Client: The target is regulatory protein RecX from Nitrospirota: MAGQVAKSKDEHKLVNNTALKLLAICDRSKGDLRDRLLKKGYSAEVVEEVLNRLESKGYLNDSSFALRFAADAVRRKNLGPDAVRSRLLKKGIKGELMEETIRNVFQDNDEADIARKALSKVYRKNISQQKEIKRLSDYLRRRGFSYDIIRKTIGEIKEEDNDI

The starting nanobody, numbered sequentially, is: QVQLVESGGGSAQPGGSLRLSCAVSGSTFRVRLSGWFRQAPGKQRELVARIRILSGRANYADSVKGRFTISRDNGWNTVYLQSNSLKPEDSAVYYCNVIVLDENGEYAEEYWGQGTQVTVSS

Backbone model:
Amino acid sequence: MAGQVAKSKDEHKLVNNTALKLLAICDRSKGDLRDRLLKKGYSAEVVEEVLNRLESKGYLNDSSFALRFAADAVRRKNLGPDAVRSRLLKKGIKGELMEETIRNVFQDNDEADIARKALSKVYRKNISQQKEIKRLSDYLRRRGFSYDIIRKTIGEIKEEDNDI
Amino acid sequence: QVQLVESGGGSAQPGGSLRLSCAVSGSTFRVRLSGWFRQAPGKQRELVARIRILSGRANYADSVKGRFTISRDNGWNTVYLQSNSLKPEDSAVYYCNVIVLDENGEYAEEYWGQGTQVTVSS
């Protein structure tokens, strides 16, 4: 009893200070921080106590983290919903929070507009239309855009090229 | 170690403004995060705003978003909270907080100021 309490108290301080160091490096989800602390060999009970305290203090907020991370992925990297979902999973954001985050981000950032921005970065003028259409369609698919959005935005390019 | 000195608290009318300052001295090279927390009587201390010292990226509580702005000076020795459009519910003791890496960068610790009172009358 006494030895367990003293050991837990010492480990609590180490876990807390390690967690603060990891948060000082970058924003993290609660799940990602948990996995990193467990990999260092800390007990799951102490890790959970520290994470809950950090969350209550405001150092961890998965909803806020997910929205900022997803918005950055869309705005700076022009990614479609499936790619955003994959990246959120890698950051420890999953389930209902992940899907709600995706819905919120694409409510404020039209998927077709994001696809058009992605296409503008890779459009080549000196390639046959048939070759270019396939290349651009494959590019959007790899970036996680839906089939309907790929068809819509590629169709707009075909109309513009025919007017020249 | 670091020392924190808060200033700029006081009384304001609804709709008014206050600028809180937190002067950080000591081993400031290793400060990575700074923030403002507040605690009203009978309530838990809550995050108001946080800034990453190196990048300048800021985060805000929903209750103050659009009204408060956190910033830092060029030397990263002072952190500010510009508090605009103040409401009676903003009345609280405001605490400055910093997260500092240890000398080896293996751990970090938090340090707190002693608090400054903000009172918004009705």

Consultant: All structures and binding effects here are predictions, not experimental measurements.

Client: What does the first round, R57H/E106W/E110A, do to the nanobody?

Consultant: Predicted affinity decreases sharply, and no reliable binding arrangement emerges. Binder E110 had a salt bridge to target K57, a hydrogen bond to Y59 and contact with L20. Alanine cannot make those polar bonds, a plausible cause, though the other changes may contribute.

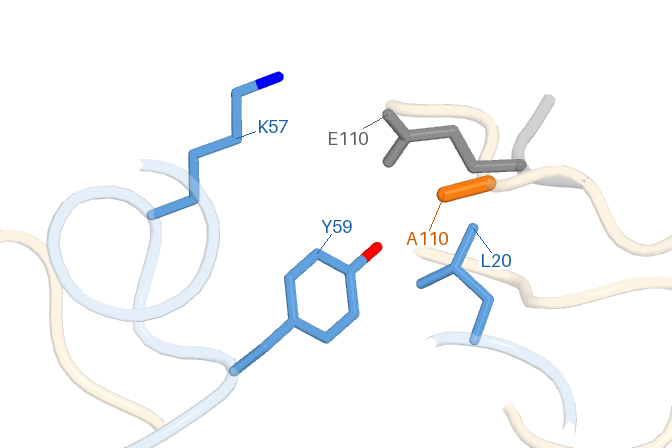
E110A beside target L20, K57 and Y59, with the old side chain gray, the new orange and target residues blue. Dashes in these pictures mark polar contacts in a single prediction; the text follows the consensus of the predictions, so the two can differ.

Client: What about N97D/L101I/Y107M?

Consultant: It underperforms in silico. Binder D97 still bonds to target Y59, and I101 still meets target K21. However, Y107 lay against target L14, N17 and T18, whereas methionine only grazes N17, so lost ring contact may matter.

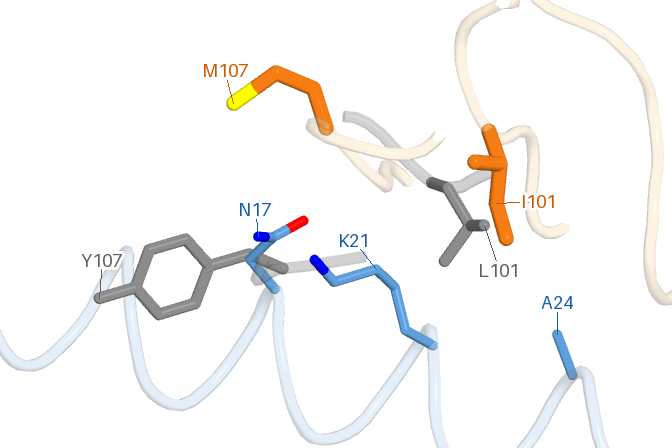
Y107M/L101I near target N17, K21 and A24, with the old binder overlaid on the new pose.

Client: And A108I/E109Q?

Consultant: This is computed to be strongly unfavorable, with no dependable placement. Binder A108 sat against target L20 and K21, its backbone bonded to N17, while binder E109 made little contact. Branched isoleucine may not fit so close to that helix.

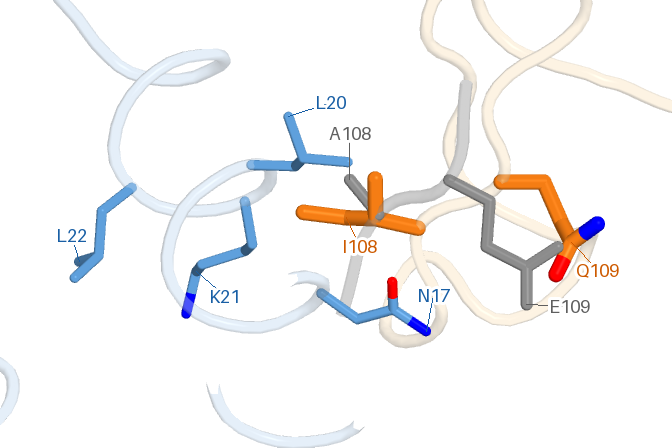
A108I/E109Q overlaid on the earlier pose, near target N17, L20 and K21.

Client: How does R32W/G105Y fare?

Consultant: Predicted affinity decreases. W32 in CDR1 loses arginine's faint contact with target A24, and Y105 in CDR3 only brushes target K21. The rings seem to add bulk without useful contact, and binder N59 loses its hydrogen bond to target R68.

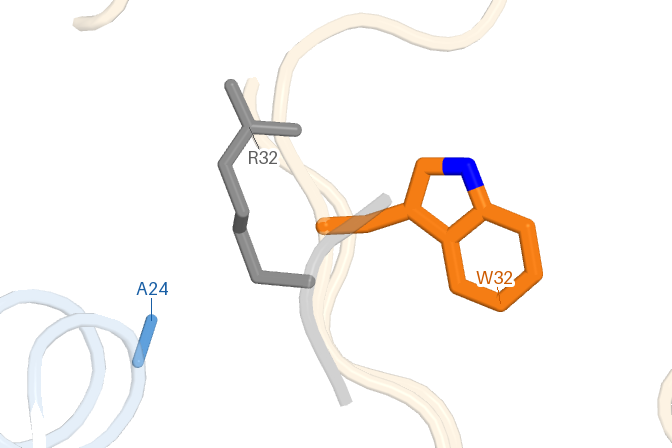
R32W beside target A24.

Client: What happens with L33I/N97G/G105P?

Consultant: It underperforms in silico. I33 remains marginal, and P105 gains a backbone bond to target K21. Glycine removes N97's hydrogen bond to target Y59, and binder N59 disengages from target R68; these losses may outweigh the gain.

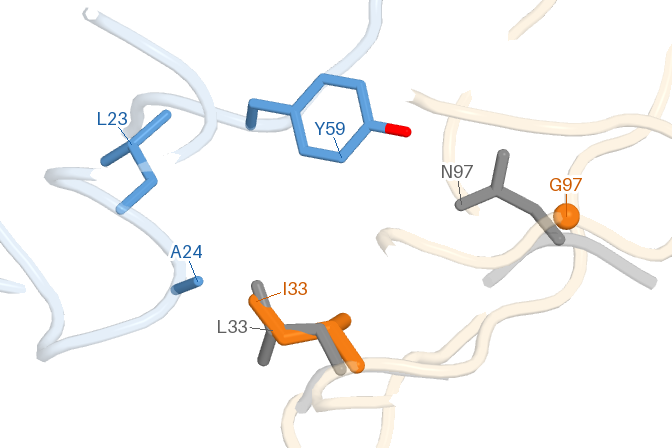
L33I/N97G near target L23, A24 and Y59.

Client: And L33R/R52Y/N97L?

Consultant: Predicted affinity decreases greatly, leaving no trustworthy pose. Binder R52 bonded to the backbone of target L23, A24 and C26 and paired with D27. Tyrosine lacks that charge, leucine cannot keep N97's bond to target Y59, and R33 brings charge near a nonpolar patch. Any could contribute.

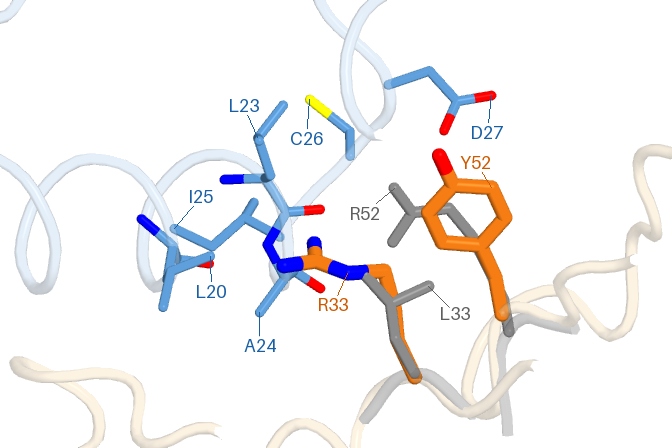
R52Y/L33R overlaid on the earlier pose, near target L23, A24, C26 and D27.

Client: What does L33F/R57N do?

Consultant: It outperforms the start in silico and becomes the parent sequence. In CDR1, leucine only skimmed target L23 and A24, while phenylalanine rests against A24 and Y59. In CDR2, asparagine removes a positive charge near target R76. Better packing and less repulsion are both plausible reasons.

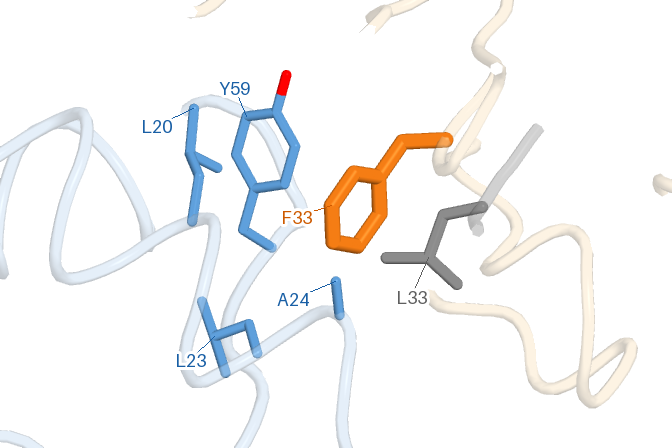
L33F among target L20, L23, A24 and Y59.

Client: What about L54S?

Consultant: Predicted affinity increases, and the change carries forward. This CDR2 leucine had no lasting contact, and serine only grazes target A24. Nearby, binder R52 gains a bond to the backbone of target I25, and N57 settles against target D27. A small polar residue may help the loop seat itself.

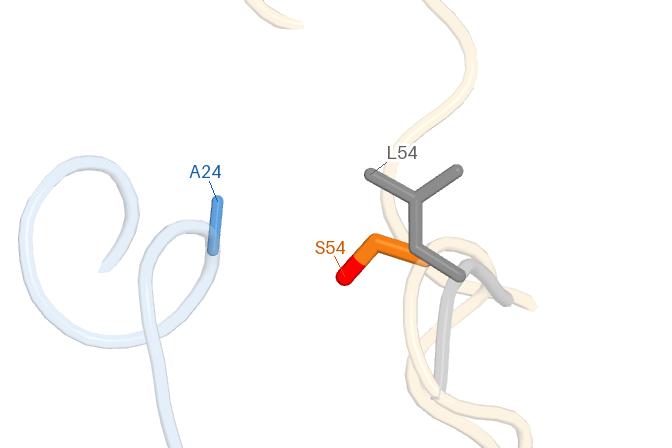
L54S beside target A24.

Client: And L101E?

Consultant: It is computed to be strongly unfavorable. This CDR3 leucine leaned on target L20, whereas glutamate hardly reaches target K21 and forms no salt bridge. A charge probably suits this nonpolar stretch of helix poorly.

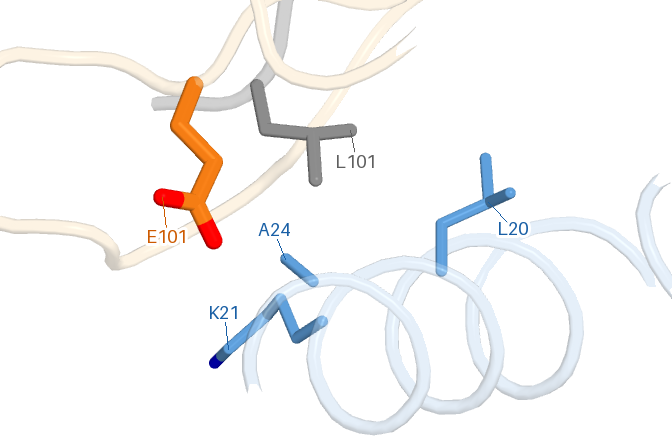
L101E near target L20, K21 and A24.

Client: How does the round with S34A/I99L/Y107F go?

Consultant: It is computed to be favorable and becomes the parent sequence. In CDR3, I99 touched target Y59, while leucine reaches both L20 and Y59. Position 34 stays out of contact, and 107 still only brushes target N17. Leucine's shape may fit better, although its effect is not isolated.

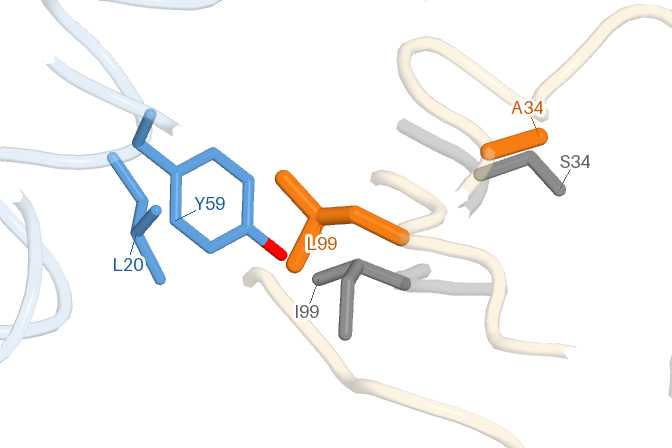
I99L/S34A with target L20 and Y59.

Client: What about A58G/F107G?

Consultant: Predicted affinity is essentially unchanged, so the parent sequence stays. Binder position 58 bonds to target R68 through its backbone, which glycine preserves. F107 had little contact with target N17, so its ring appears dispensable here.

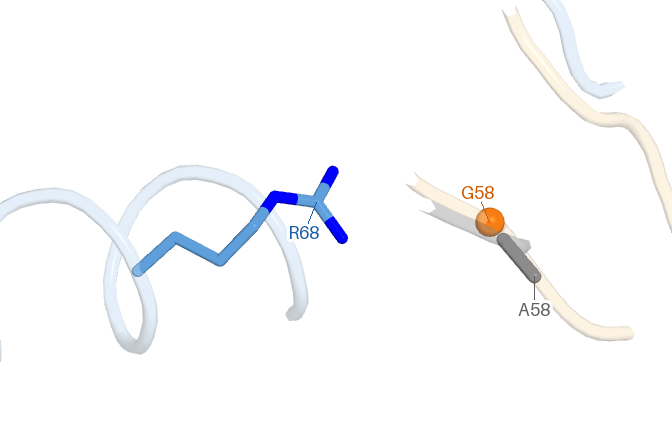
A58G beside target R68.

Client: And R50Q/N59D?

Consultant: It underperforms by a wide margin in silico. In CDR2, Q50 retains much of arginine's contact with target K57, G58 and Y59. D59 gains a salt bridge to target R68 and a bond to S64, but gives up target G58 and N61. Framework L47 also loses target G58. A poorer fit around that loop is possible, but the contacts do not explain so large a drop.

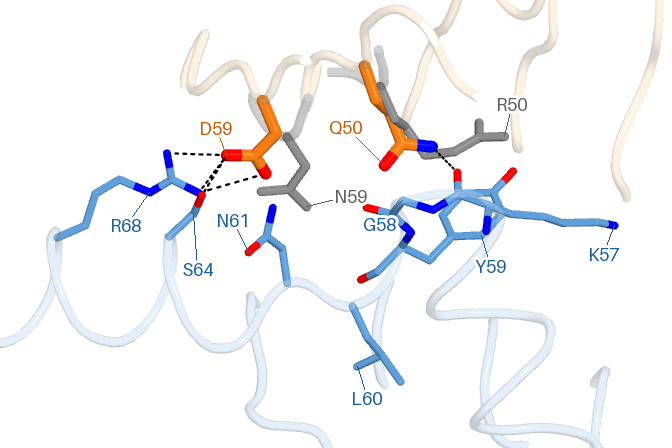
N59D/R50Q near target K57, G58, Y59, N61, S64 and R68.

Client: What does N97K/E106Q/F107N do?

Consultant: Predicted affinity decreases. Binder positions 106 and 107 meet target N17 as before. N97 lightly touched target Y59, whereas lysine puts a positive charge near target K57, which also loses contact with framework F37. Repulsion is a reasonable inference.

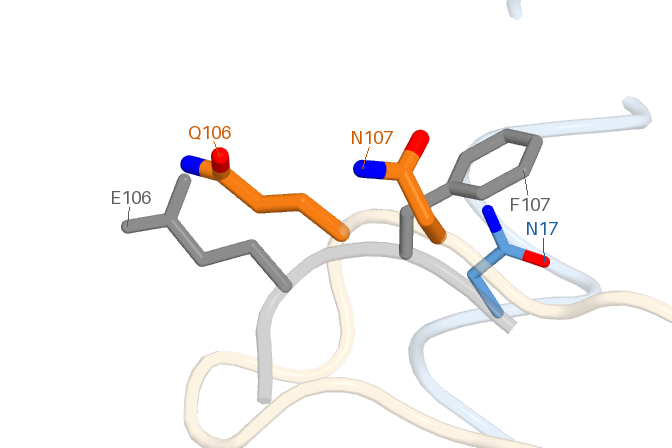
E106Q/F107N near target N17, with the old binder overlaid on the new pose.

Client: How about R52L?

Consultant: It performs about the same in silico and is not kept. Leucine gives up arginine's backbone bonds and its salt bridge with target D27, and simply rests on A24. Binder L101 also gains contact with target L20. Nonpolar contact may compensate, or the polar network may be worth less than it looks.

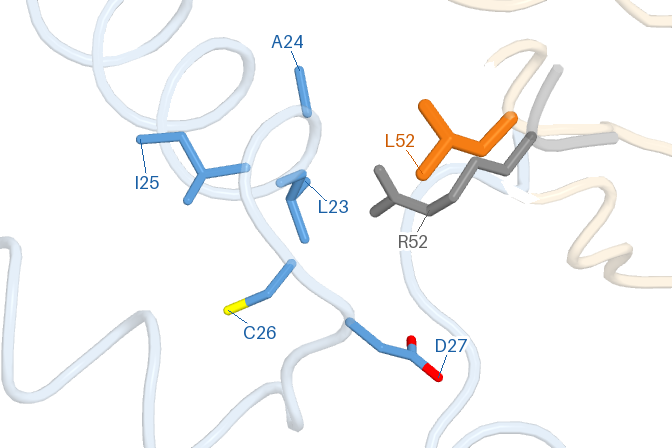
R52L beside target L23, A24, C26 and D27.

Client: And R32W/A58G/L101M?

Consultant: It is computed to be roughly neutral, so the parent sequence stands. W32 keeps contact with target A24, and G58 keeps the binder's backbone bond to target R68. Position 101 shifts from target A24 to L20 and K21, suggesting that another nonpolar side chain can serve.

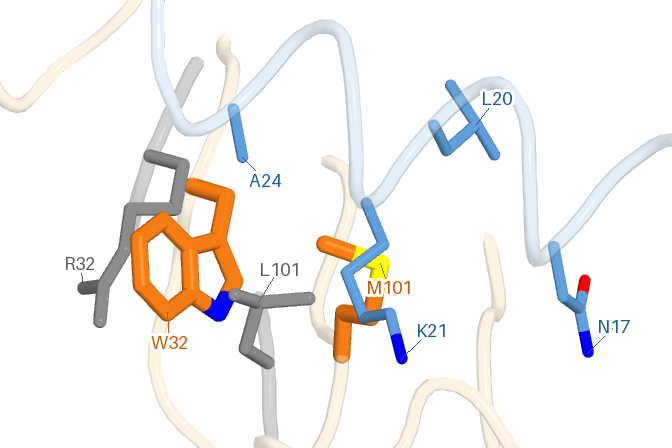
L101M/R32W near target L20, K21 and A24.

Client: What happens with R52Y/L99P?

Consultant: Predicted affinity decreases steeply. Y52 still hydrogen-bonds to target D27 but loses the salt bridge and backbone bonds. P99 loses target L20, and binder E110 loses its bond to target Y59. Since leucine is tolerated at 52, proline distorting the base of CDR3 is a likely cause, though tyrosine's bulk could also hurt.

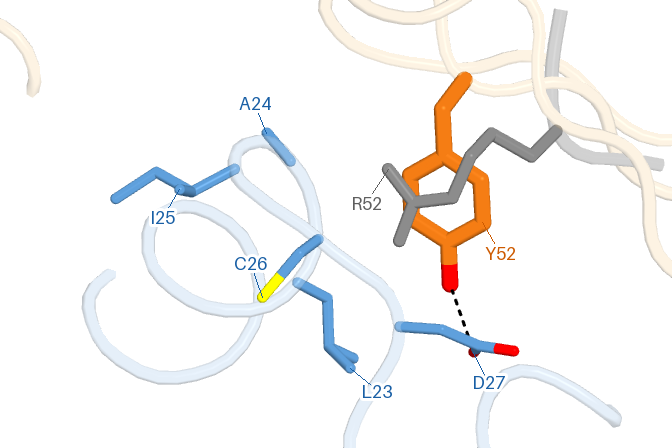
R52Y beside target A24, C26 and D27.

Client: And E106K/A108S?

Consultant: Predicted affinity holds about level, and neither change is kept. Binder position 106 bonds to target N17 through its backbone, which may explain why charge reversal is tolerated. S108 loses alanine's contact with target L20 but still bonds to N17.

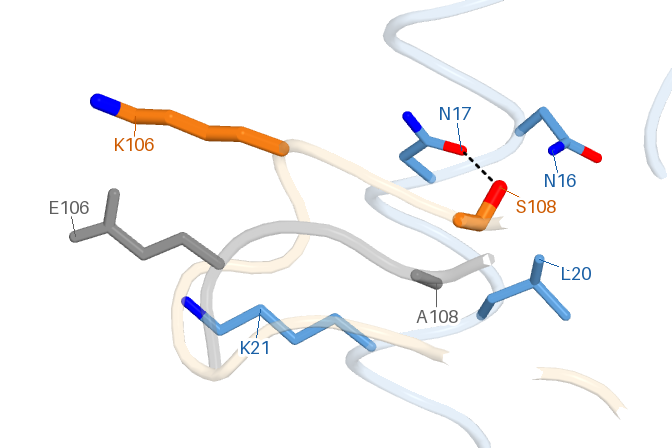
A108S/E106K near target N17, L20 and K21.

Client: Which design comes out best overall?

Consultant: The one carrying L33F/S34A/L54S/R57N/I99L/Y107F. It far outperforms the start in silico, with a confidently modelled interface: QVQLVESGGGSAQPGGSLRLSCAVSGSTFRVRFAGWFRQAPGKQRELVARIRISSGNANYADSVKGRFTISRDNGWNTVYLQSNSLKPEDSAVYYCNVLVLDENGEFAEEYWGQGTQVTVSS

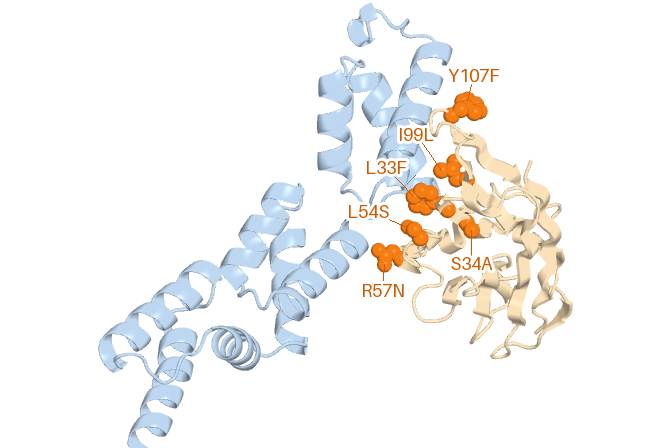
The final complex, with the target pale blue, the binder pale orange and side chains differing from the start as orange spheres.

Client: What does this target want from a binder?

Consultant: The predictions favor nonpolar cover for target L20, L23, A24 and Y59, supplied by an aromatic at binder position 33, leucine at 99, and leucine or methionine at 101. Around that patch, they favor keeping binder R50 and N59 for hydrogen bonds along target K57 to Y59 and R68, and E110 to engage target K57 and Y59, with framework F37 and L47 alongside.

Small residues suit binder positions 54 and 108, and neutral asparagine suits 57. Position 52 accepts arginine or leucine, while 58 and 106 bond through their backbones and allow some variation.

The clearest thing to avoid is glutamate at 101. Combined changes also argue, less directly, against lysine at 97, proline at 99, tyrosine at 52, bulk at 108, and losing the acid at 110.